Scientist: The target is a bacterial DinB-like domain-containing protein: MNAVDIILVNAKEIRRRSVKVWEAIPENKLHWKPDSEAMSALEMVRHVLESEYYYHLAIVNRGSLTEFHSPFENRPFRSVQDELAFADSYHQEFLNMIGGFSEEELTTIQIDRSDVGYVRSLGDMLMRIGYHESVHTGQLLQYLRSMDANRPRVWD

The starting binder is an antibody Fv: VH: QVQLVQSGAEVKKPGSSVKVSCKSSGGSLNNYAISWVRQAPGQGLDWMGGIIPKYGLTAYAQKFQGRVTISADIFSNTAYMELNSLTSEDTAVYFCARSPRYLFWEGLDVWGQGTTVTVSS VL: QSALTQPPAVSGTPGQRVTISCSGSDSNYDFSLVNWYQQFPGTAPKLLIYSNKKRPSVVPDRFSGSKSGTSASLAISGLQSEDEAEYYCAAWDSRSRAYVFGGGTQLTVL

Here is the predicted structure of the unmutated complex.
């Protein structure tokens, strides 16, 4: 198993666990938020899905986008299943992009996001996307606790 | 087998513009990055810019920024390059070329036949 | 000026191994992956090597590429008269967000 395969397994496993948490959000709590400034639970699901697409394009661009027109914006918020169905093709394309890289590309290509304070190798950038999703999975587990909802196991 | 077929040769006056087309057969342009590369007589290859139609992303070499517009029509499977404010220094063969993935940094594995643009008064 | 520097000409005799260099000329660049193109007069360029050392299946294995730091090389072993052509290196420059070609190297087979 090479480094690309490891990154790909990591991305798939993070999503599998995130989906378990997302699907555990009670239907009557999809719009719950801990305070007026926070994202609701369903808004956070969309944020993760949309952020992956943004990072996909930033990798294609080798840096931050000067203009971003998200297909995720301004859609009605209905259900986790609706968000997953919409995002599925974008997620498959993201995984296909990862699988197309060589190990040499992971260490030699630079993604220039200096406008927001960093420049990272391709491999590091790909791992940061999984990190970002995992942070929000942790936040959503805390949301479920605050909702007094069942929290799925994510350590399997 | 993928082919890129370009529009025919053009003769232009200084100050005018030219629009060269690049039609893909055997594959959708939406799955590739499309670059435009020119070559003046006796000179090397000069990348002008490119487009990734799937994401609507464009990139332009600084030398051509403001004078070149690159676009694609997915329905006709055709990419376009328009160069404005022509001078005699724009006399060249203009090539379109694609990458095997929709990434700008990839090798250009399929090339069009080239379009000769001559700018003379 | 190109950020990638190639010698303007190299020559060899049939059966020899020749190399064509491609090096960065700007201390603040990082050209991570290099592609190589072959061009005959009056024709479009042809992709010869990509990602420093990978070869399309239609390209003979006597063409090889390598890279060490900011310097890349195209090697042609078992030189043949049909190898007489112009050769270009190229790379994506993330800082300028542009694909950059070297100035080209004319290979003459004596």
């Amino acid at each position: 198993m090479n480094a690309v395969d490891i990154i790909l397994v990591n991305a798939k496993e993070i999503r599998r666990r995130s989906v378990k948490v997302w699907e555990a959000i009670p239907e009557n709590k999809l719009h719950w938020k801990p305070d007026s400034e926070a994202m609701s639970a369903l808004e956070m699901v969309r944020h993760v899905l949309e952020s992956e697409y943004y990072y996909h394009l930033a990798i294609v661009n080798r840096g931050s986008l000067t203009e971003f027109h998200s297909p995720f914006e301004n859609r009605p918020f209905r259900s986790v299943q609706d968000e997953l169905a919409f995002a599925d093709s974008y997620h498959q394309e993201f995984l296909n992009m990862i699988g197309g890289f060589s190990e040499e590309e992971l260490t030699t290509i630079q993604i220039d996001r200096s406008d927001v304070g960093y420049v990272r190798s391709l491999g590091d950038m790909l791992m940061r996307i999984g990190y970002h999703e995992s942070v929000h999975t942790g936040q959503l587990l805390q949301y479920l606790r605050s909702m007094d909802a069942n929290r799925p196991r994510v350590w399997d | 087998q993928v082919q890129l077929v370009q529009s025919g040769a053009e003769v232009k006056k200084p100050g005018s513009s030219v629009k060269v087309s690049c039609k893909s057969s055997g594959g959708s342009l939406n799955n590739y990055a499309i670059s435009w590369v020119r070559q003046a007589p006796g000179q090397g290859l000069d990348w002008m810019g490119g487009i990734i139609p799937k994401y609507g992303l464009t990139a332009y070499a600084q030398k051509f920024q403001g004078r070149v517009t690159i676009s694609a029509d997915i329905f006709s499977n055709t990419a376009y390059m328009e160069l404005n404010s022509l001078t005699s220094e724009d006399t060249a063969v203009y090539f379109c070329a694609r990458s095997p993935r929709y990434l700008f940094w990839e090798g250009l594995d399929v090339w069009g036949q080239g379009t000769t643009v001559t700018v003379s008064s | 000026q190109s950020a990638l520097t190639q010698p303007p000409a190299v020559s060899g005799t049939p059966g020899q191994r020749v190399t064509i260099s491609c090096s960065g000329s700007d201390s603040n660049y990082d050209f991570s992956l290099v592609n190589w193109y072959q061009q005959f007069p009056g024709t479009a360029p042809k992709l010869l090597i990509y990602s420093n050392k990978k070869r399309p299946s239609v390209v003979p294995d006597r063409f090889s590429g390598s890279k060490s730091g900011t310097s890349a090389s195209l090697a042609i072993s078992g030189l043949q008269s049909e190898d007489e052509a112009e050769y270009y290196c190229a790379a994506w420059d993330s800082r300028s967000r542009a694909y950059v070609f070297g100035g080209g190297t004319q290979l003459t087979v004596l």

How does it sit, with its heavy chain (HC) and light chain (LC) each numbered sequentially?

Colleague: All structures and effects on binding here are computed, with nothing measured in an assay. In CDR-H2, HC Tyr55 and HC Leu57 cover Val60 on a target helix, while HC Lys54 forms a salt bridge with target Glu93. In CDR-H3, HC Arg101 pairs with target Glu105, and HC Trp105 lies against target Arg62, Phe101 and Ile109. The LC loops meet target Arg62, Glu104, Thr108 and Ile109. This design is our reference until a variant improves on it.

Scientist: What happens with LC p.Leu33Tyr/p.Asn52Ile?

Colleague: Predicted binding is greatly reduced. In the reference, LC Leu33 in CDR-L1 rests on target Ile109, and LC Asn52 in CDR-L2 hydrogen-bonds to target Glu104. Tyrosine adds bulk and isoleucine cannot make that bond, but the variant has no reliable placement to show which matters.

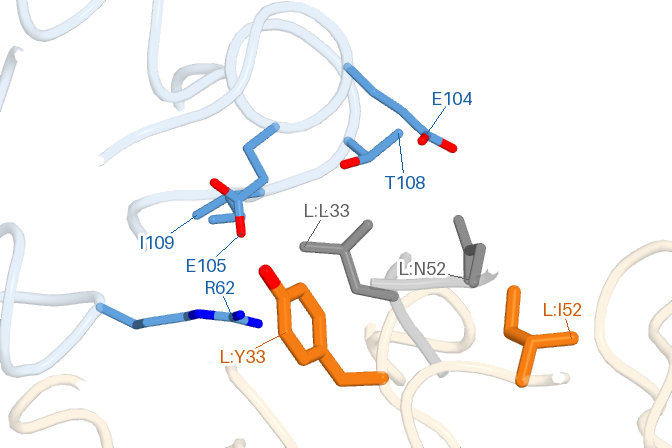
LC p.Leu33Tyr/p.Asn52Ile near target Glu104 and Ile109, with old side chains gray, new ones orange and target residues blue. Each close-up shows one of several predicted models, with close polar atoms joined by dashes; the text goes by what most predictions agree on, which may be fewer bonds.

Scientist: And HC p.Arg101Asn/p.Leu103Trp, in CDR-H3?

Colleague: That pair is expected to hurt. HC Arg101 has its salt bridge to target Glu105 and a hydrogen bond to the target Gly100 backbone, while HC Leu103 only grazes target Val60 and Phe101. Losing charge and reach, or adding a large ring, could be responsible, though the new geometry is too uncertain to tell.

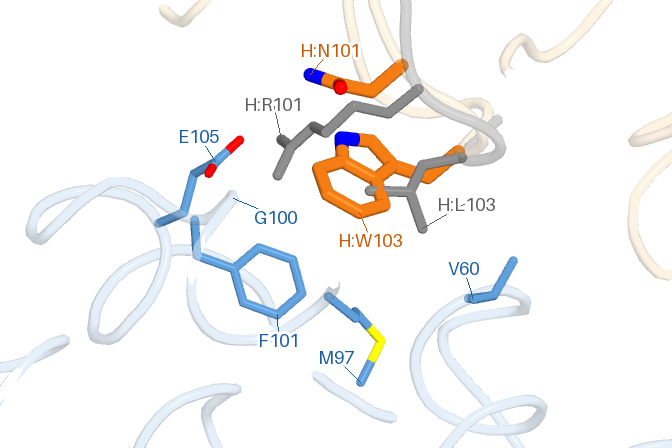
HC p.Arg101Asn/p.Leu103Trp with target Val60, Gly100, Phe101 and Glu105.

Scientist: What about HC p.Leu57His/LC p.Leu33Met?

Colleague: It is predicted to weaken binding sharply. The HC leucine touches target Val60 and the LC leucine target Ile109. Polar histidine and flexible methionine may suit these hydrophobic partners less well, but no dependable pose emerges to confirm either idea.

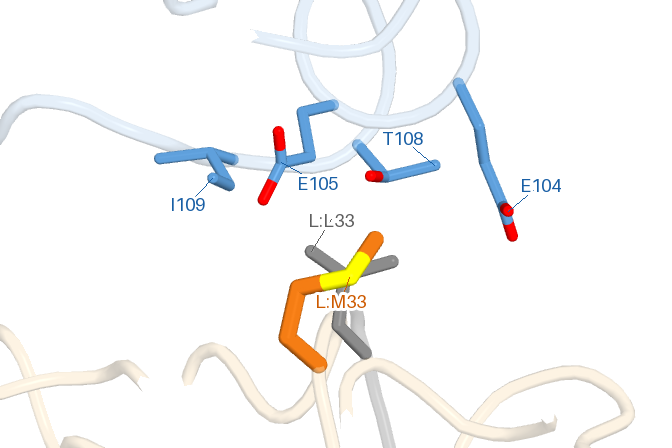
LC p.Leu33Met with target Glu104, Glu105, Thr108 and Ile109.

Scientist: How does LC p.Ser32Glu/p.Trp92Thr fare?

Colleague: Predicted binding is greatly improved, and this becomes the reference. LC Ser32 in CDR-L1 touches target Thr108 and hydrogen-bonds to its backbone. The longer, acidic glutamate instead forms a salt bridge with target Arg62, lies against Ile109 and bonds to the Gln110 backbone. In CDR-L3, LC Trp92 leans on target Arg62, which threonine hardly reaches. The new charge pair plausibly drives the gain, but the two mutations are not separated.

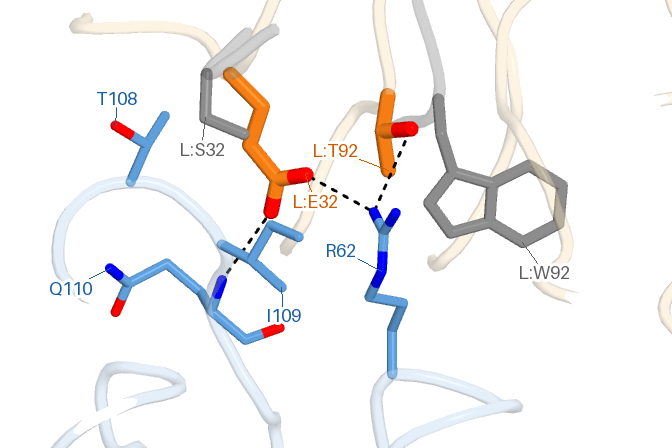
LC p.Ser32Glu/p.Trp92Thr with target Arg62, Thr108, Ile109 and Gln110.

Scientist: What does HC p.Arg101Ile do?

Colleague: It is expected to hurt. In this reference HC Arg101 only brushes target Gly100, whereas isoleucine settles on target Val60 and the binder shifts. HC Tyr102 gains contacts with target Arg62, Gly100 and Phe101, but target Arg62 loses its packing with HC Trp105 and its salt bridge with LC Glu32. Those losses may outweigh the gains.

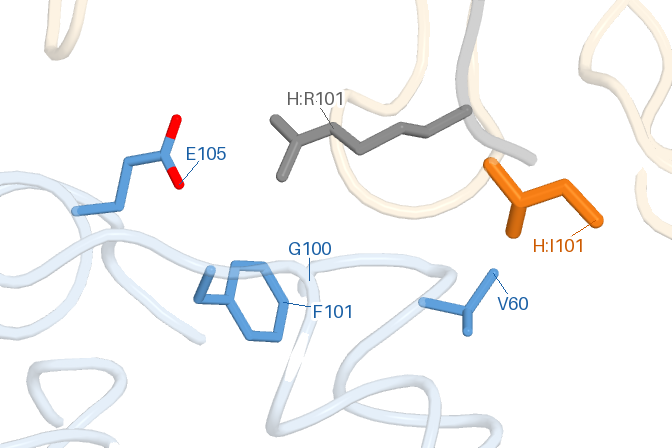
HC p.Arg101Ile with target Val60, Gly100, Phe101 and Glu105.

Scientist: And HC p.Tyr55Phe, in CDR-H2?

Colleague: This is predicted to strengthen binding, so it is carried forward. Removing the hydroxyl gives up a hydrogen bond to target His56, but the ring now packs against that histidine as well as target Leu57 and Val60. HC Tyr102 takes over bonding to target His56, HC Ile52 meets target Val60, and HC Leu57 reaches target Asn61. A plain hydrophobic ring seems to seat the loop better on the helix.

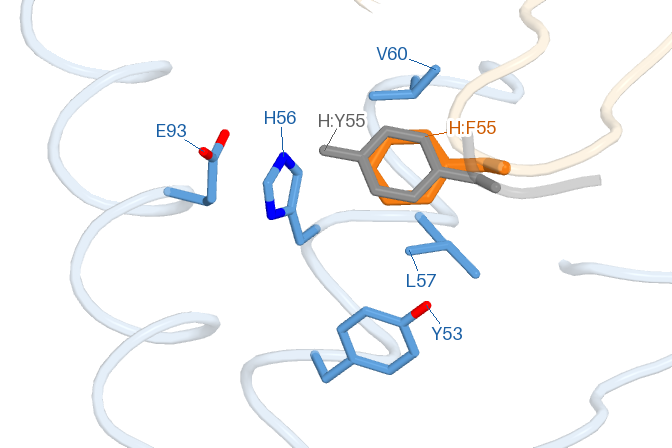
HC p.Tyr55Phe with target His56, Leu57 and Val60.

Scientist: What about HC p.Tyr102Trp/LC p.Leu33Phe?

Colleague: Predicted binding is much reduced. Tryptophan at HC 102 keeps target Val60 and adds Met97 but drops the His56 bond, and HC Ile52 leaves target Val60. LC Leu33 now sits against target Glu104, Glu105 and Thr108; phenylalanine keeps these and adds Ile109. The larger rings may disturb the fit despite touching more of the target.

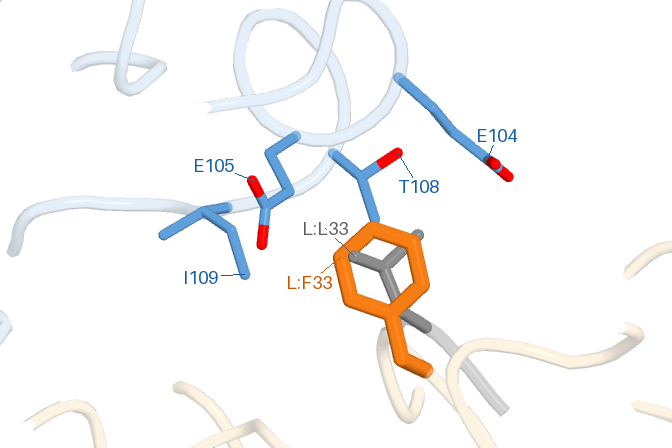
LC p.Leu33Phe with target Glu104, Glu105, Thr108 and Ile109.

Scientist: How does HC p.Trp105Tyr/LC p.Thr92Arg compare?

Colleague: It is predicted to weaken binding. HC Trp105 spans target Arg62, Phe101, Glu105 and Ile109, hydrogen-bonding to the glutamate, while the smaller tyrosine retains only Arg62. The new LC arginine packs against target Arg62, bringing like charges together. HC Phe55 gains target Tyr53, but HC Leu57 comes off the helix and HC Tyr102 loses its bond to target His56. Either mutation could be the cause.

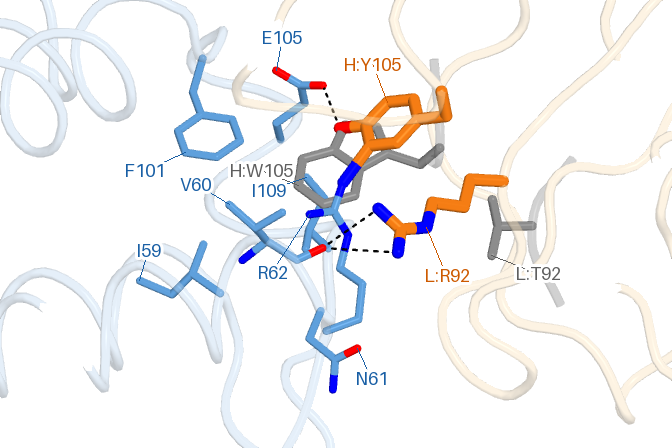
HC p.Trp105Tyr/LC p.Thr92Arg with target Arg62, Phe101, Glu105 and Ile109.

Scientist: And HC p.Tyr102Asn/LC p.Leu33Trp?

Colleague: That is expected to hurt badly. Asparagine at HC 102 loses the bond to target His56 and scarcely reaches Val60. Tryptophan at LC 33 keeps leucine's partners and adds a hydrogen bond to target Thr108. Although HC Leu103 gains target Val60, HC Ile52, Leu57 and Trp105 lose target Val60, Asn61 and Phe101 respectively, suggesting a looser fit overall.

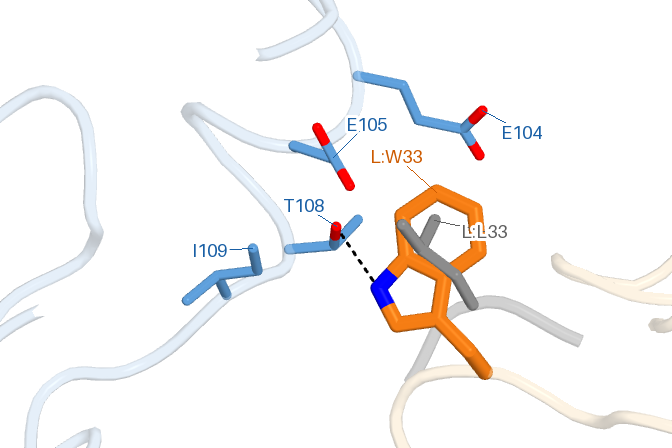
LC p.Leu33Trp with target Glu104, Glu105, Thr108 and Ile109.

Scientist: What happens with HC p.Leu57Ile/p.Tyr102Arg?

Colleague: It is expected to help, and both mutations join the reference. Isoleucine keeps target Val60 and Asn61 and adds target Leu57, so its branching may suit the helix better. Arginine at HC 102 only skims target Val60 and Glu93, so tyrosine's bond to target His56 appears dispensable. HC Glu106 also no longer sits close to the like charge of target Glu105. Packing and electrostatics may both contribute, and neither mutation can take sole credit.

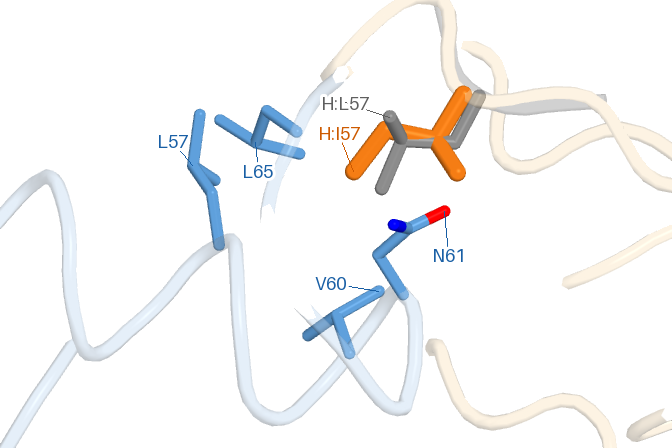
HC p.Leu57Ile with target Leu57, Val60 and Asn61.

Scientist: What about HC p.Arg102His/LC p.Glu32Ser?

Colleague: Predicted binding is sharply reduced. Histidine, like arginine, makes little contact at HC 102. Serine at LC 32 merely grazes target Thr108, giving up the Arg62 salt bridge, Ile109 packing and Gln110 backbone bond. The binder shifts: HC Phe104 and LC Thr92 meet target Arg62, while HC Trp105 loses it and target Phe101. Removing the glutamate is the likelier cause, although it is not isolated.

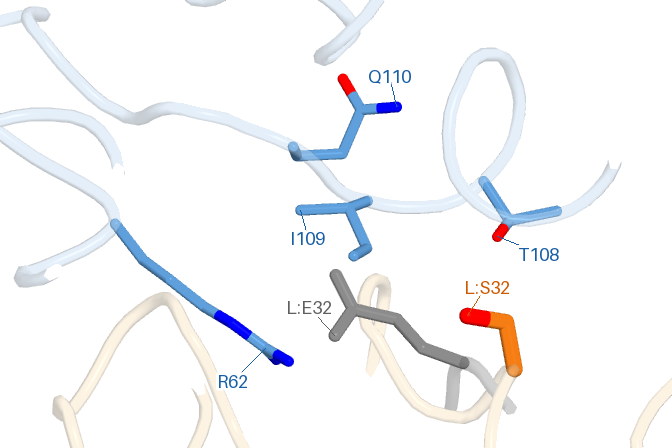
LC p.Glu32Ser with target Arg62, Thr108, Ile109 and Gln110.

Scientist: How does LC p.Leu33Lys fare?

Colleague: It is predicted to weaken binding greatly. Leucine lies against target Glu104, Glu105 and Thr108, so a positive charge might look attractive, yet the variant cannot be placed with confidence. My inference is that this site depends on leucine's compact, nonpolar shape, even with acids nearby.

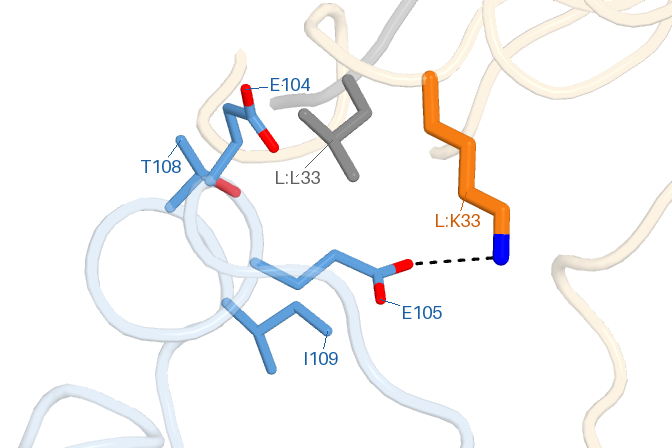
LC p.Leu33Lys with target Glu104, Glu105, Thr108 and Ile109.

Scientist: And HC p.Arg101Asp/LC p.Ser51Gly?

Colleague: The pair is expected to hurt a great deal. In this reference HC Arg101 bonds to the target Gly100 backbone and pairs with target Glu105. Aspartate holds no lasting contact and may be repelled by that glutamate. HC Trp105 also loses target Phe101 and its bond to target Glu105, and HC Ile52 loses target Val60. LC 51 in CDR-L2 hardly meets target Glu104 either way, which points toward the charge reversal, though glycine could loosen its loop.

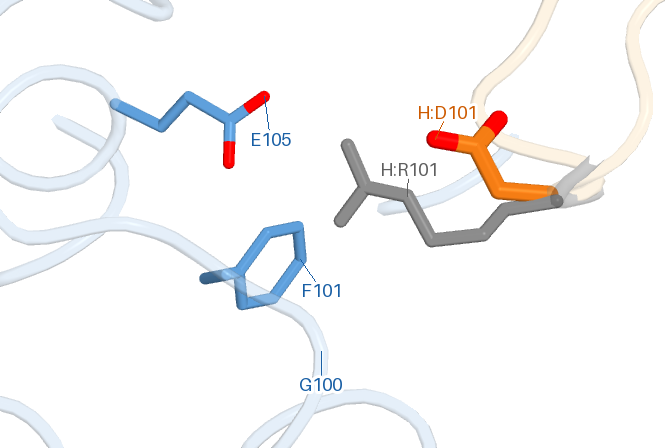
HC p.Arg101Asp with target Gly100, Phe101 and Glu105.

Scientist: What does HC p.Ile52Asp do?

Colleague: Predicted binding is greatly reduced. HC Ile52 in CDR-H2 packs against target Val60, which aspartate only brushes. The binder moves, and HC Arg102 picks up target Gly100 and Phe101, but HC Arg101 loses its hydrogen bond and salt bridge, and HC Ile57 loses target Asn61. A charge beside this hydrophobic patch probably unsettles the neighbouring contacts too.

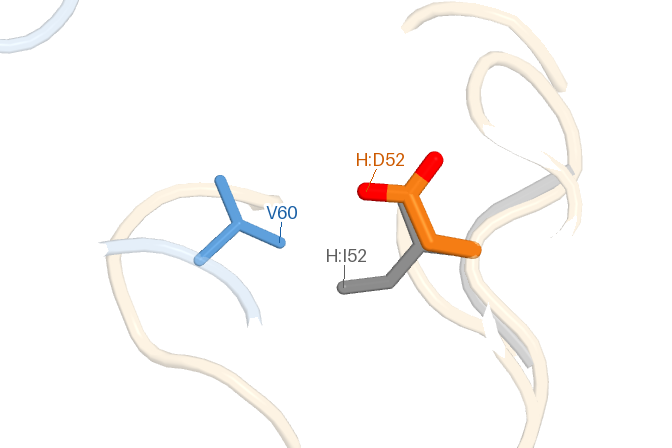
HC p.Ile52Asp with target Val60.

Scientist: Which design is best overall?

Colleague: The one carrying HC p.Tyr55Phe/p.Leu57Ile/p.Tyr102Arg and LC p.Ser32Glu/p.Trp92Thr. Its predicted binding is greatly improved over the start, and its interface is modelled with confidence.

Its sequence is: VH: QVQLVQSGAEVKKPGSSVKVSCKSSGGSLNNYAISWVRQAPGQGLDWMGGIIPKFGITAYAQKFQGRVTISADIFSNTAYMELNSLTSEDTAVYFCARSPRRLFWEGLDVWGQGTTVTVSS VL: QSALTQPPAVSGTPGQRVTISCSGSDSNYDFELVNWYQQFPGTAPKLLIYSNKKRPSVVPDRFSGSKSGTSASLAISGLQSEDEAEYYCAATDSRSRAYVFGGGTQLTVL

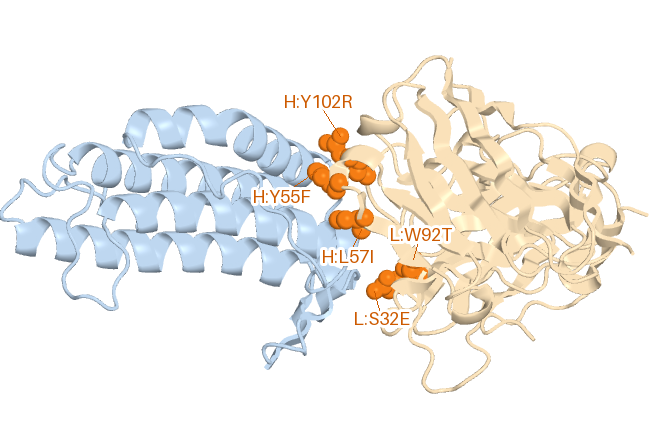
The whole final complex, with the target pale blue, the binder pale orange and side chains that differ from the start as orange spheres.

Scientist: So what does this target want from a binder?

Colleague: The predictions favor hydrophobic side chains around target Leu57 and Val60, supplied by HC Ile52, Phe55 and Ile57. They also favor complementary charges, with LC Glu32 facing target Arg62 and HC Arg101 facing target Glu105. HC Trp105 provides a broad ring across target Arg62, Phe101 and Ile109, and LC Leu33 fits against target Glu104, Glu105 and Thr108. Hydrogen bonds add support, from LC Asn52 to target Glu104 and from LC Arg97 to the backbone of target Asn61 and Arg62.

They argue against aspartate at HC 52, isoleucine at HC 101 and lysine at LC 33. With less certainty, because those mutations come in pairs, they also disfavor aromatics or methionine at LC 33, asparagine or aspartate at HC 101, a smaller ring at HC 105 and the loss of LC Glu32.